Student: The site features a tyrosine on a target strand, with a nanobody tryptophan lying against it. What are the two molecules?

Tutor: The target is a YciI-like protein from Pseudomonadota, possibly just one domain of it. Every structure and effect on binding here is a computer prediction, not a measurement.

Student: Here is the target: MKNIFVVILRYIVPIETIDEYRSAHLNFLDHLYTKGVFITSGTQNPRSGGIMLAKAENRSALKTILAEDPFNVHNLAEYQIIEFTPTRYSEKFKAILDETQ

And the starting nanobody, numbered sequentially along its chain: EVQLVESGGGLVQPGGSLRLSCAASGVTFSDSQMGWFRQAPGKGREFVATHTSIGGRGRTNYADSVKGRFTISRDNAGNSVYLQMNSLRAEDTAVYYCLFRDLSGDYWSGQYAYWGQGTQVTVSS

The two are predicted to dock like this:
Amino acid sequence: MKNIFVVILRYIVPIETIDEYRSAHLNFLDHLYTKGVFITSGTQNPRSGGIMLAKAENRSALKTILAEDPFNVHNLAEYQIIEFTPTRYSEKFKAILDETQ
Amino acid sequence: EVQLVESGGGLVQPGGSLRLSCAASGVTFSDSQMGWFRQAPGKGREFVATHTSIGGRGRTNYADSVKGRFTISRDNAGNSVYLQMNSLRAEDTAVYYCLFRDLSGDYWSGQYAYWGQGTQVTVSS
């Protein structure tokens, strides 16, 4: 069972610059949703950054993936990576963690 | 203290070549990104190329405008980065800045990335 990662982005450039790269960032996320890396993601409210919930083999694998984010490549955001092992969860979330019957 | 020392800029004719170098000191060789951004007069700072090392594996990224003409490389110790610039064009004229970002740990502080002072590249006939 893979661990869960919370990734918190904080924008470090004006929102206009973020918007310039937003399409590329969203394409990056879409690719990783297809691969099953990201569970969910969204813009912080108020709009100061983003949050992503991910499953990855390990921390190094996730960091390799995140390094290719256009927001990272272009130095537009800070990243905080928090790894945890789920010990309690709702029944619906259990399906995300494990498929075995 | 992290310090970045840039060299290799100059004046060159269109179609010519230059090799930029950036030596970093005061850094721990680990998960990190080094690379180059440039700024032409009256324009914002533009991404050129990066070399990113995570878990001992390197990856490169290039701006579309320089793909096939520029090559970024990094020495085995990881403290120096180079930009080989071939087939230079007038639009490559800019101040080129070296970047270092520490990607070790779980906090990637972009606002505290280290930048060099810049080296001027001028492409003119």
């Amino acid at each position: 069972m893979k661990n869960i990662f919370v990734v918190i982005l904080r924008y470090i450039v004006p929102i206009e610059t973020i918007d310039e790269y937003r399409s590329a960032h969203l394409n990056f996320l879409d690719h990783l949703y297809t691969k099953g890396v990201f569970i969910t993601s969204g813009t912080q409210n108020p709009r100061s950054g983003g949050i992503m919930l991910a499953k990855a083999e390990n921390r190094s694998a996730l960091k390799t993936i995140l390094a290719e984010d256009p927001f990272n490549v272009h130095n537009l955001a800070e990243y905080q990576i928090i790894e945890f092992t789920p010990t309690r969860y709702s029944e619906k979330f259990k399906a995300i963690l494990d498929e075995t019957q | 203290e992290v310090q970045l020392v840039e060299s290799g800029g100059g004046l060159v004719q269109p179609g010519g070549s230059l090799r930029l170098s950036c030596a970093a000191s005061g850094v721990t060789f680990s998960d990190s990104q080094m690379g180059w951004f440039r700024q032409a007069p009256g324009k914002g700072r533009e991404f050129v190329a990066t070399h990113t090392s995570i878990g001992g594996r390197g990856r490169t990224n290039y701006a579309d405008s320089v793909k096939g003409r520029f090559t970024i490389s990094r020495d085995n110790a990881g403290n120096s980065v180079y930009l080989q610039m071939n087939s230079l064009r007038a639009e490559d004229t800019a101040v080129y800045y070296c970047l270092f970002r520490d990607l070790s740990g779980d906090y990637w502080s972009g606002q505290y990335a280290y930048w060099g002072q810049g080296t001027q590249v001028t492409v003119s006939s």

The first trial is S109T, in CDR3. What does the binder's Ser109 touch?

Tutor: It hydrogen-bonds to the target's Glu78. With the change, the modelled interface is about as good as before. Threonine keeps the bond and adds some packing on Glu78, apparently too little to matter.

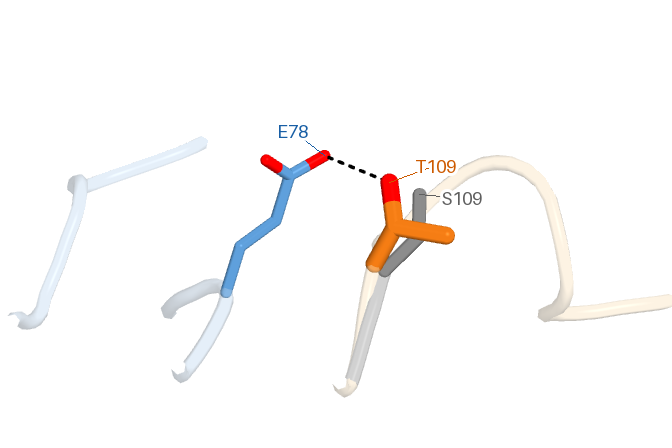
S109T beside Glu78, with the old side chain gray, the new one orange and target residues blue. In every panel, a dashed line is a polar contact in that particular model; the text counts only contacts that most of the models share.

Student: What about D106W?

Tutor: This CDR3 aspartate packs on the target's Arg59 and Ile81, forming a salt bridge with the first and a backbone hydrogen bond with the second. The variant is a poorer predicted binder. No reliable pose emerges, perhaps because the large ring cannot fit here.

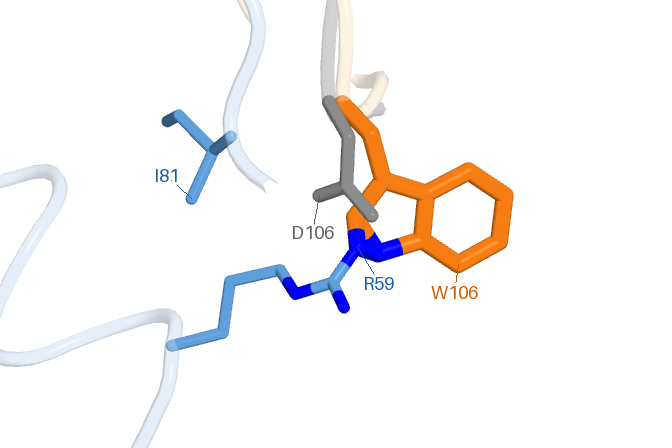
D106W with the target's Arg59 and Ile81.

Student: And I54L, in CDR2?

Tutor: Ile54 rests on Lys63 and Thr64 of a target helix. Predicted binding stays about level. Leucine touches only Lys63, and the binder's Asp31 salt bridge and Ser109 hydrogen bond disappear, yet a similar hydrophobic side chain seems to suffice.

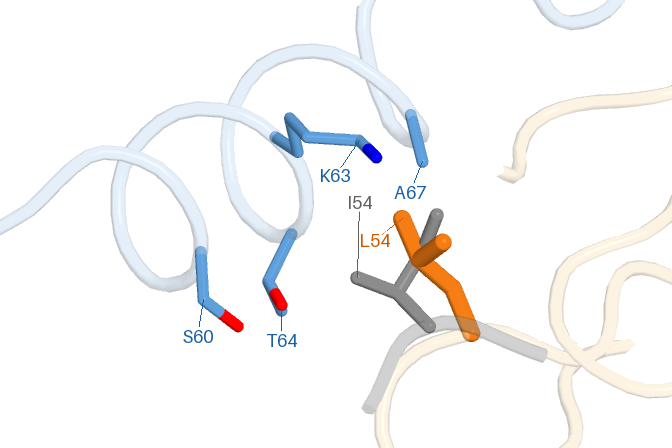
I54L near the target's Lys63 and Thr64.

Student: What does S109D do?

Tutor: It replaces the serine bonded to the target's Glu78, and the modelled interface hardly changes. Aspartate puts two negative charges close together, so the contacts don't explain this tolerance.

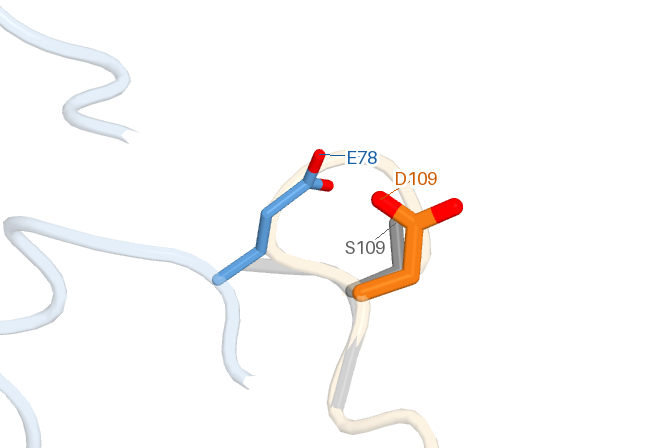
S109D beside the target's Glu78.

Student: How about R101W?

Tutor: Arg101, in CDR3, hydrogen-bonds to the target's Asn72, Asn75 and Ala77 backbone. The variant is neither a better nor a poorer predicted binder. Tryptophan packs on the target's Ile12 and Asn75, while the binder's Gln33 gains bonds to the Asn72 and Val73 backbone, possibly offsetting the losses.

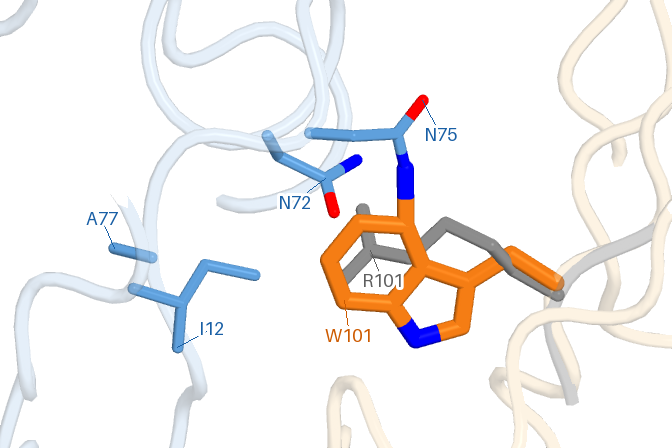
R101W with the target's Ile12, Asn72, Asn75 and Ala77.

Student: And W108V?

Tutor: Trp108, also in CDR3, lies against the target's Lys63, Leu66, Ala67, Asn72, Tyr79 and Ile81, and its backbone bonds to that of Tyr79. The modelled interface deteriorates. There is no dependable pose, probably because valine cannot span this hollow between helices and strand.

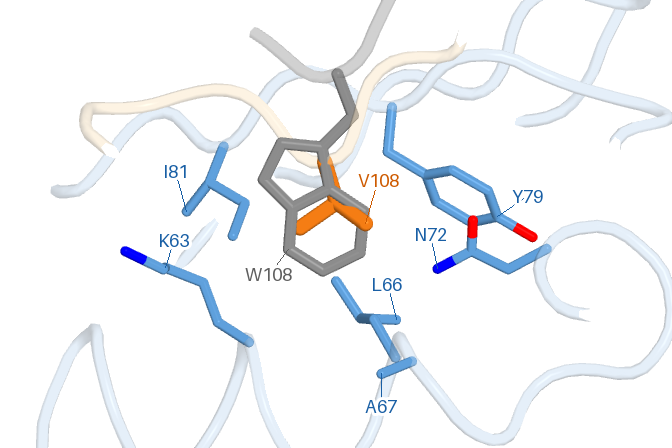
W108V among target residues including Leu66, Tyr79 and Ile81.

Student: What about its neighbour, with Y107W?

Tutor: Tyr107 hydrogen-bonds to the target's Glu78 and packs on Gln80. The prediction is much the same. Tryptophan keeps only the packing, suggesting the hydroxyl's bond is dispensable.

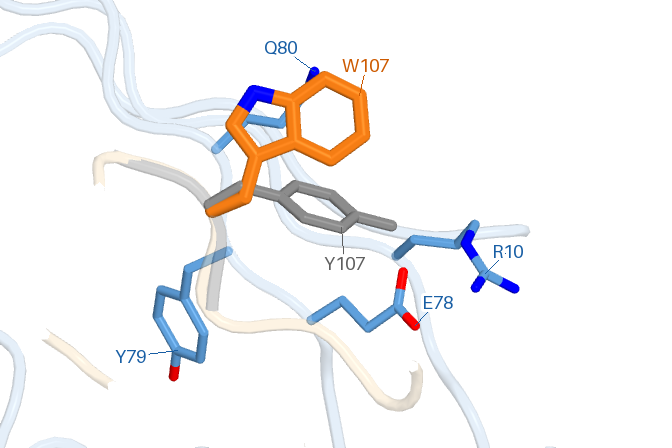
Y107W near the target's Glu78 and Gln80.

Student: What happens with R101K?

Tutor: This again replaces the arginine bonded to the target's Asn72, Asn75 and Ala77. The modelled interface improves, making this the best design so far. Lysine bonds to both the side chain and backbone of Asn72; its compact charged tip may suit those oxygens better.

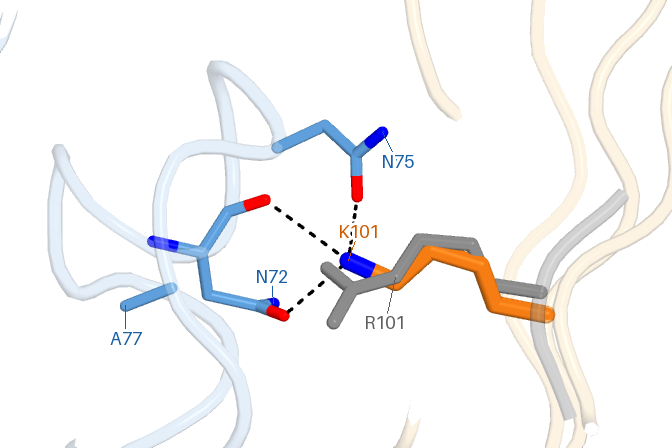
R101K with the target's Asn72, Asn75 and Ala77.

Student: With Lys101 carried forward, what does I54N do?

Tutor: In this design Ile54 packs on the target's Lys63. The change gives a poorer predicted binder. Asparagine touches and hydrogen-bonds to Thr64 instead, while the binder's Asp31 loses its Lys63 salt bridge and Phe37 leaves Asn75. Leucine also lost that bridge, so the likelier cause is losing hydrophobic cover over the carbon chain of Lys63.

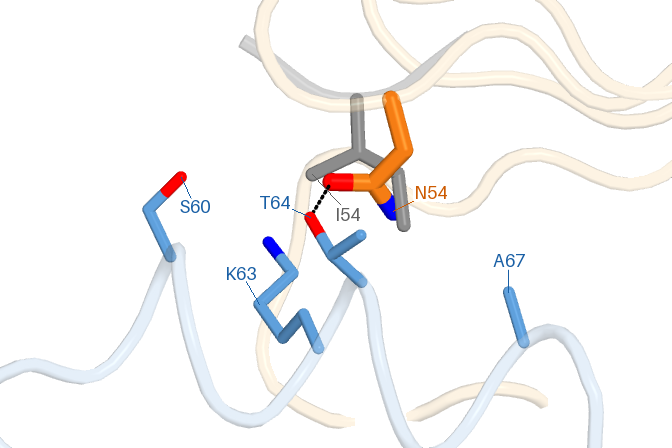
I54N near the target's Lys63 and Thr64.

Student: And G105Y/W108E/S109F together?

Tutor: Gly105 only grazes the target's Lys63, Trp108 fills the hollow by Tyr79, and Ser109 lies against Glu78. The modelled interface deteriorates sharply, and no credible pose remains. A charge in that largely hydrophobic hollow is a plausible culprit, but the three changes cannot be separated.

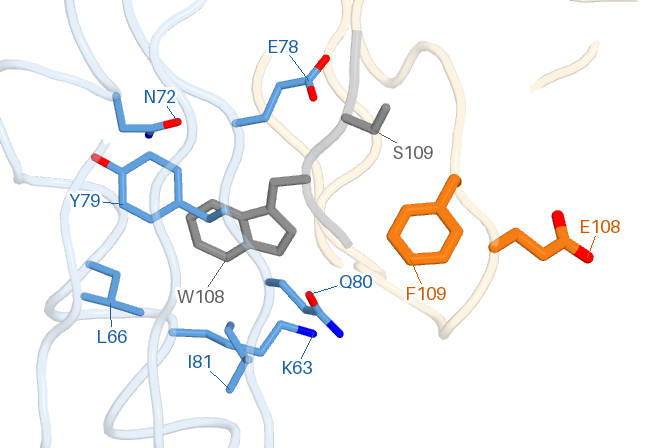
W108E and S109F laid onto the earlier design's pose, near the target's Leu66, Glu78 and Tyr79.

Student: What about G110S?

Tutor: This CDR3 glycine bonds to the target's Glu78 through its backbone. The result is a better predicted binder and becomes the best design so far. Serine keeps that bond and adds packing and a side-chain hydrogen bond to Glu78, which likely secures the loop.

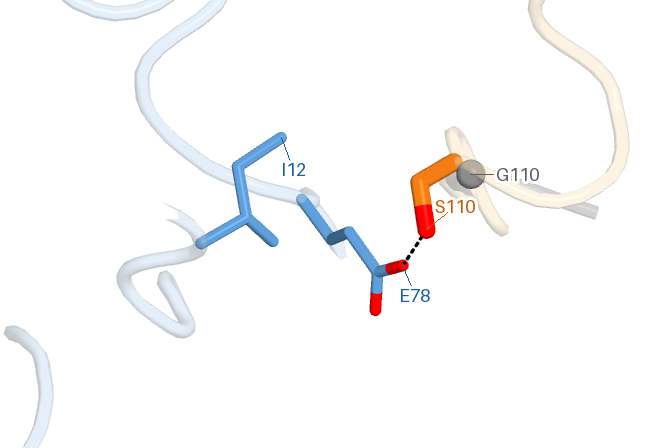
G110S with the target's Ile12 and Glu78.

Student: Keeping Lys101 and Ser110, how does L103A fare?

Tutor: Leu103, in CDR3, contacts the target only through a backbone bond to Lys63. With alanine, the modelled interface deteriorates. That bond survives, but the binder's Trp108 loses contact with Ile81, so a longer side chain may help support the loop.

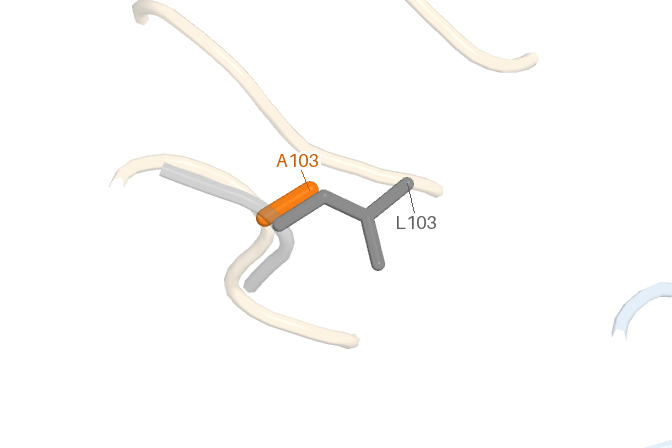
L103A, with no target residue close enough to be drawn.

Student: And L103Q?

Tutor: Replacing the same leucine, with its backbone bond to the target's Lys63, leaves predicted binding roughly unchanged. Glutamine retains that bond and adds one to the target's Asn72, as does the binder's Gln33, while Ser110 stops packing on Glu78. Length may matter more here than hydrophobicity.

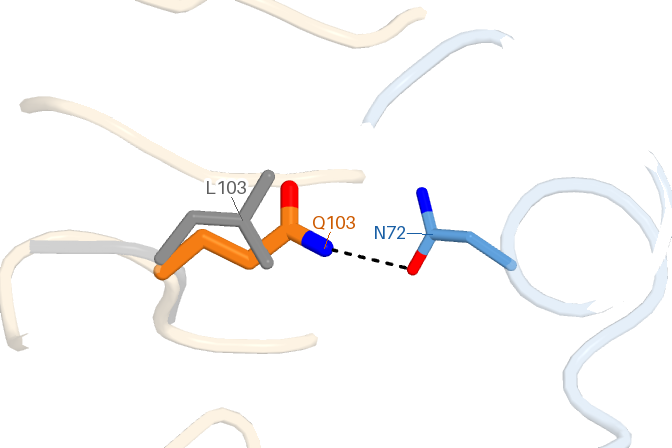
L103Q beside the target's Asn72.

Student: What does D106G do?

Tutor: It removes the side chain that pairs with the target's Arg59 and touches Ile81. The modelled interface holds about steady. Glycine preserves the backbone bond to Ile81, and a few packing contacts shift elsewhere. The salt bridge appears optional, which fits bulk being tryptophan's problem here.

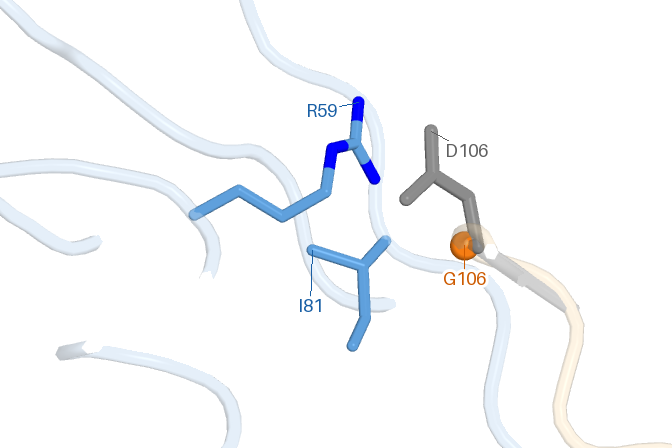
D106G with the target's Arg59 and Ile81.

Student: How about R59K/D106T/Y107F?

Tutor: The binder's own Arg59, in CDR2, forms a salt bridge with the target's Glu68. Asp106 engages the target's Arg59 and Ile81, and Tyr107 rests on Gln80. This is a comparable predicted binder. Both salt bridges vanish, but the packing and the Ile81 backbone bond persist, which may be enough.

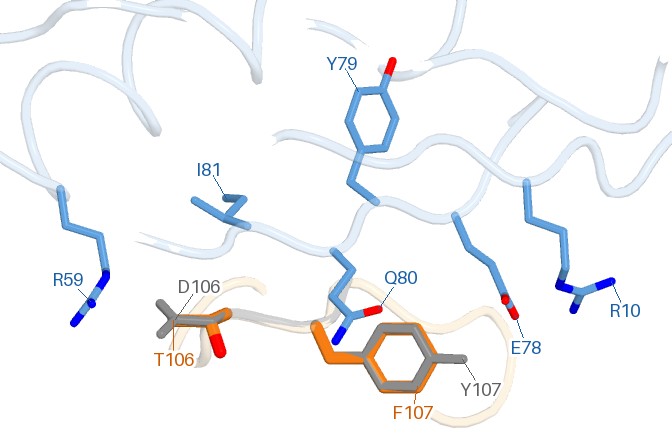
D106T and Y107F near the target's Arg59, Gln80 and Ile81.

Student: And S110Y?

Tutor: Ser110 packs on the target's Glu78 and bonds to it through both backbone and side chain. Tyrosine makes a poorer predicted binder. It keeps the backbone bond and packs on Ile12 and Glu78, but the side-chain bond goes, and the binder's Leu99 leaves Asn75. The ring probably holds its hydroxyl too far out.

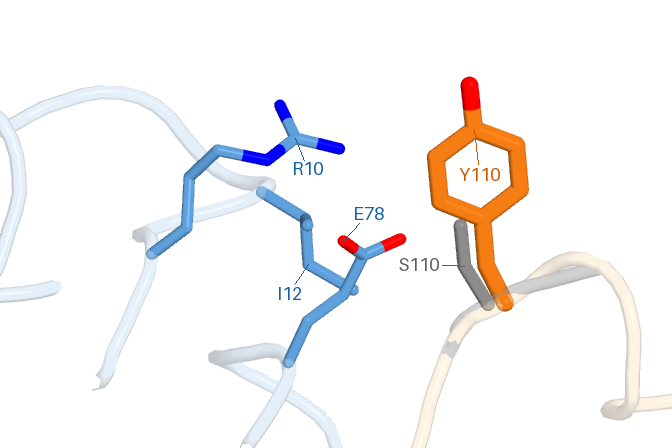
S110Y near the target's Ile12 and Glu78.

Student: What happens with S53I/Y107L/S109T?

Tutor: Ser53, in CDR2, has no stable target contact, Tyr107 lies on the target's Gln80, and Ser109 bonds to Glu78. The modelled interface improves, and all three changes are kept. Ile53 still makes no lasting contact, Leu107 packs on Gln80, and Thr109 packs on Glu78 while Ser110 stops doing so. These contacts don't explain the gain, and no single change can take the credit.

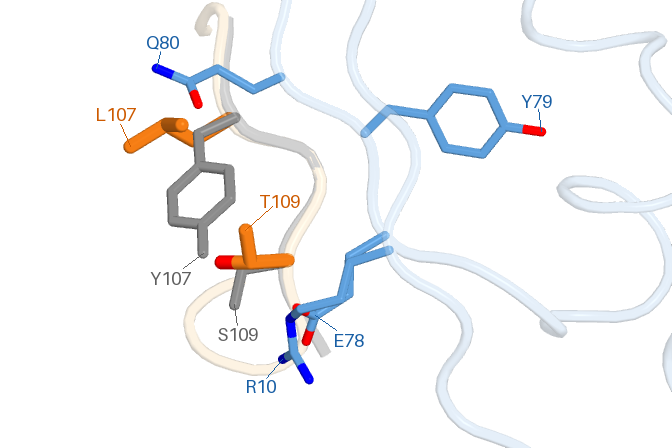
Y107L and S109T near the target's Glu78 and Gln80.

Student: Which design is best overall?

Tutor: That one, S53I/R101K/Y107L/S109T/G110S. It is a far better predicted binder than the start, though its modelled interface is only moderately certain: EVQLVESGGGLVQPGGSLRLSCAASGVTFSDSQMGWFRQAPGKGREFVATHTIIGGRGRTNYADSVKGRFTISRDNAGNSVYLQMNSLRAEDTAVYYCLFKDLSGDLWTSQYAYWGQGTQVTVSS

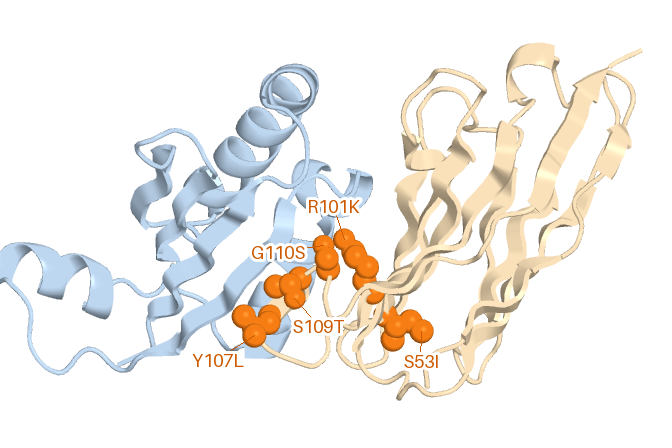
The final complex, with the target pale blue, the binder pale orange and the changed side chains as orange spheres.

Student: So what does this target want from a binder?

Tutor: The predictions favor a CDR3 running along the target's strand, with backbone bonds to Tyr79 and Ile81, and tryptophan at binder position 108 filling the hollow beside them. They favor lysine at 101 for the target's Asn72, serine at 110 for Glu78, a hydrophobic residue at 54 over Lys63, and a fairly long side chain at 103. The binder's framework Phe37 and Phe47 cover the target's Val73 and His74 patch, though no trial tests them.

Binder positions 107 and 109 look permissive, and the salt bridges seem expendable. The predictions argue against replacing Trp108, putting large rings at 106 or 110, shortening 103 to alanine, or placing polar asparagine at 54.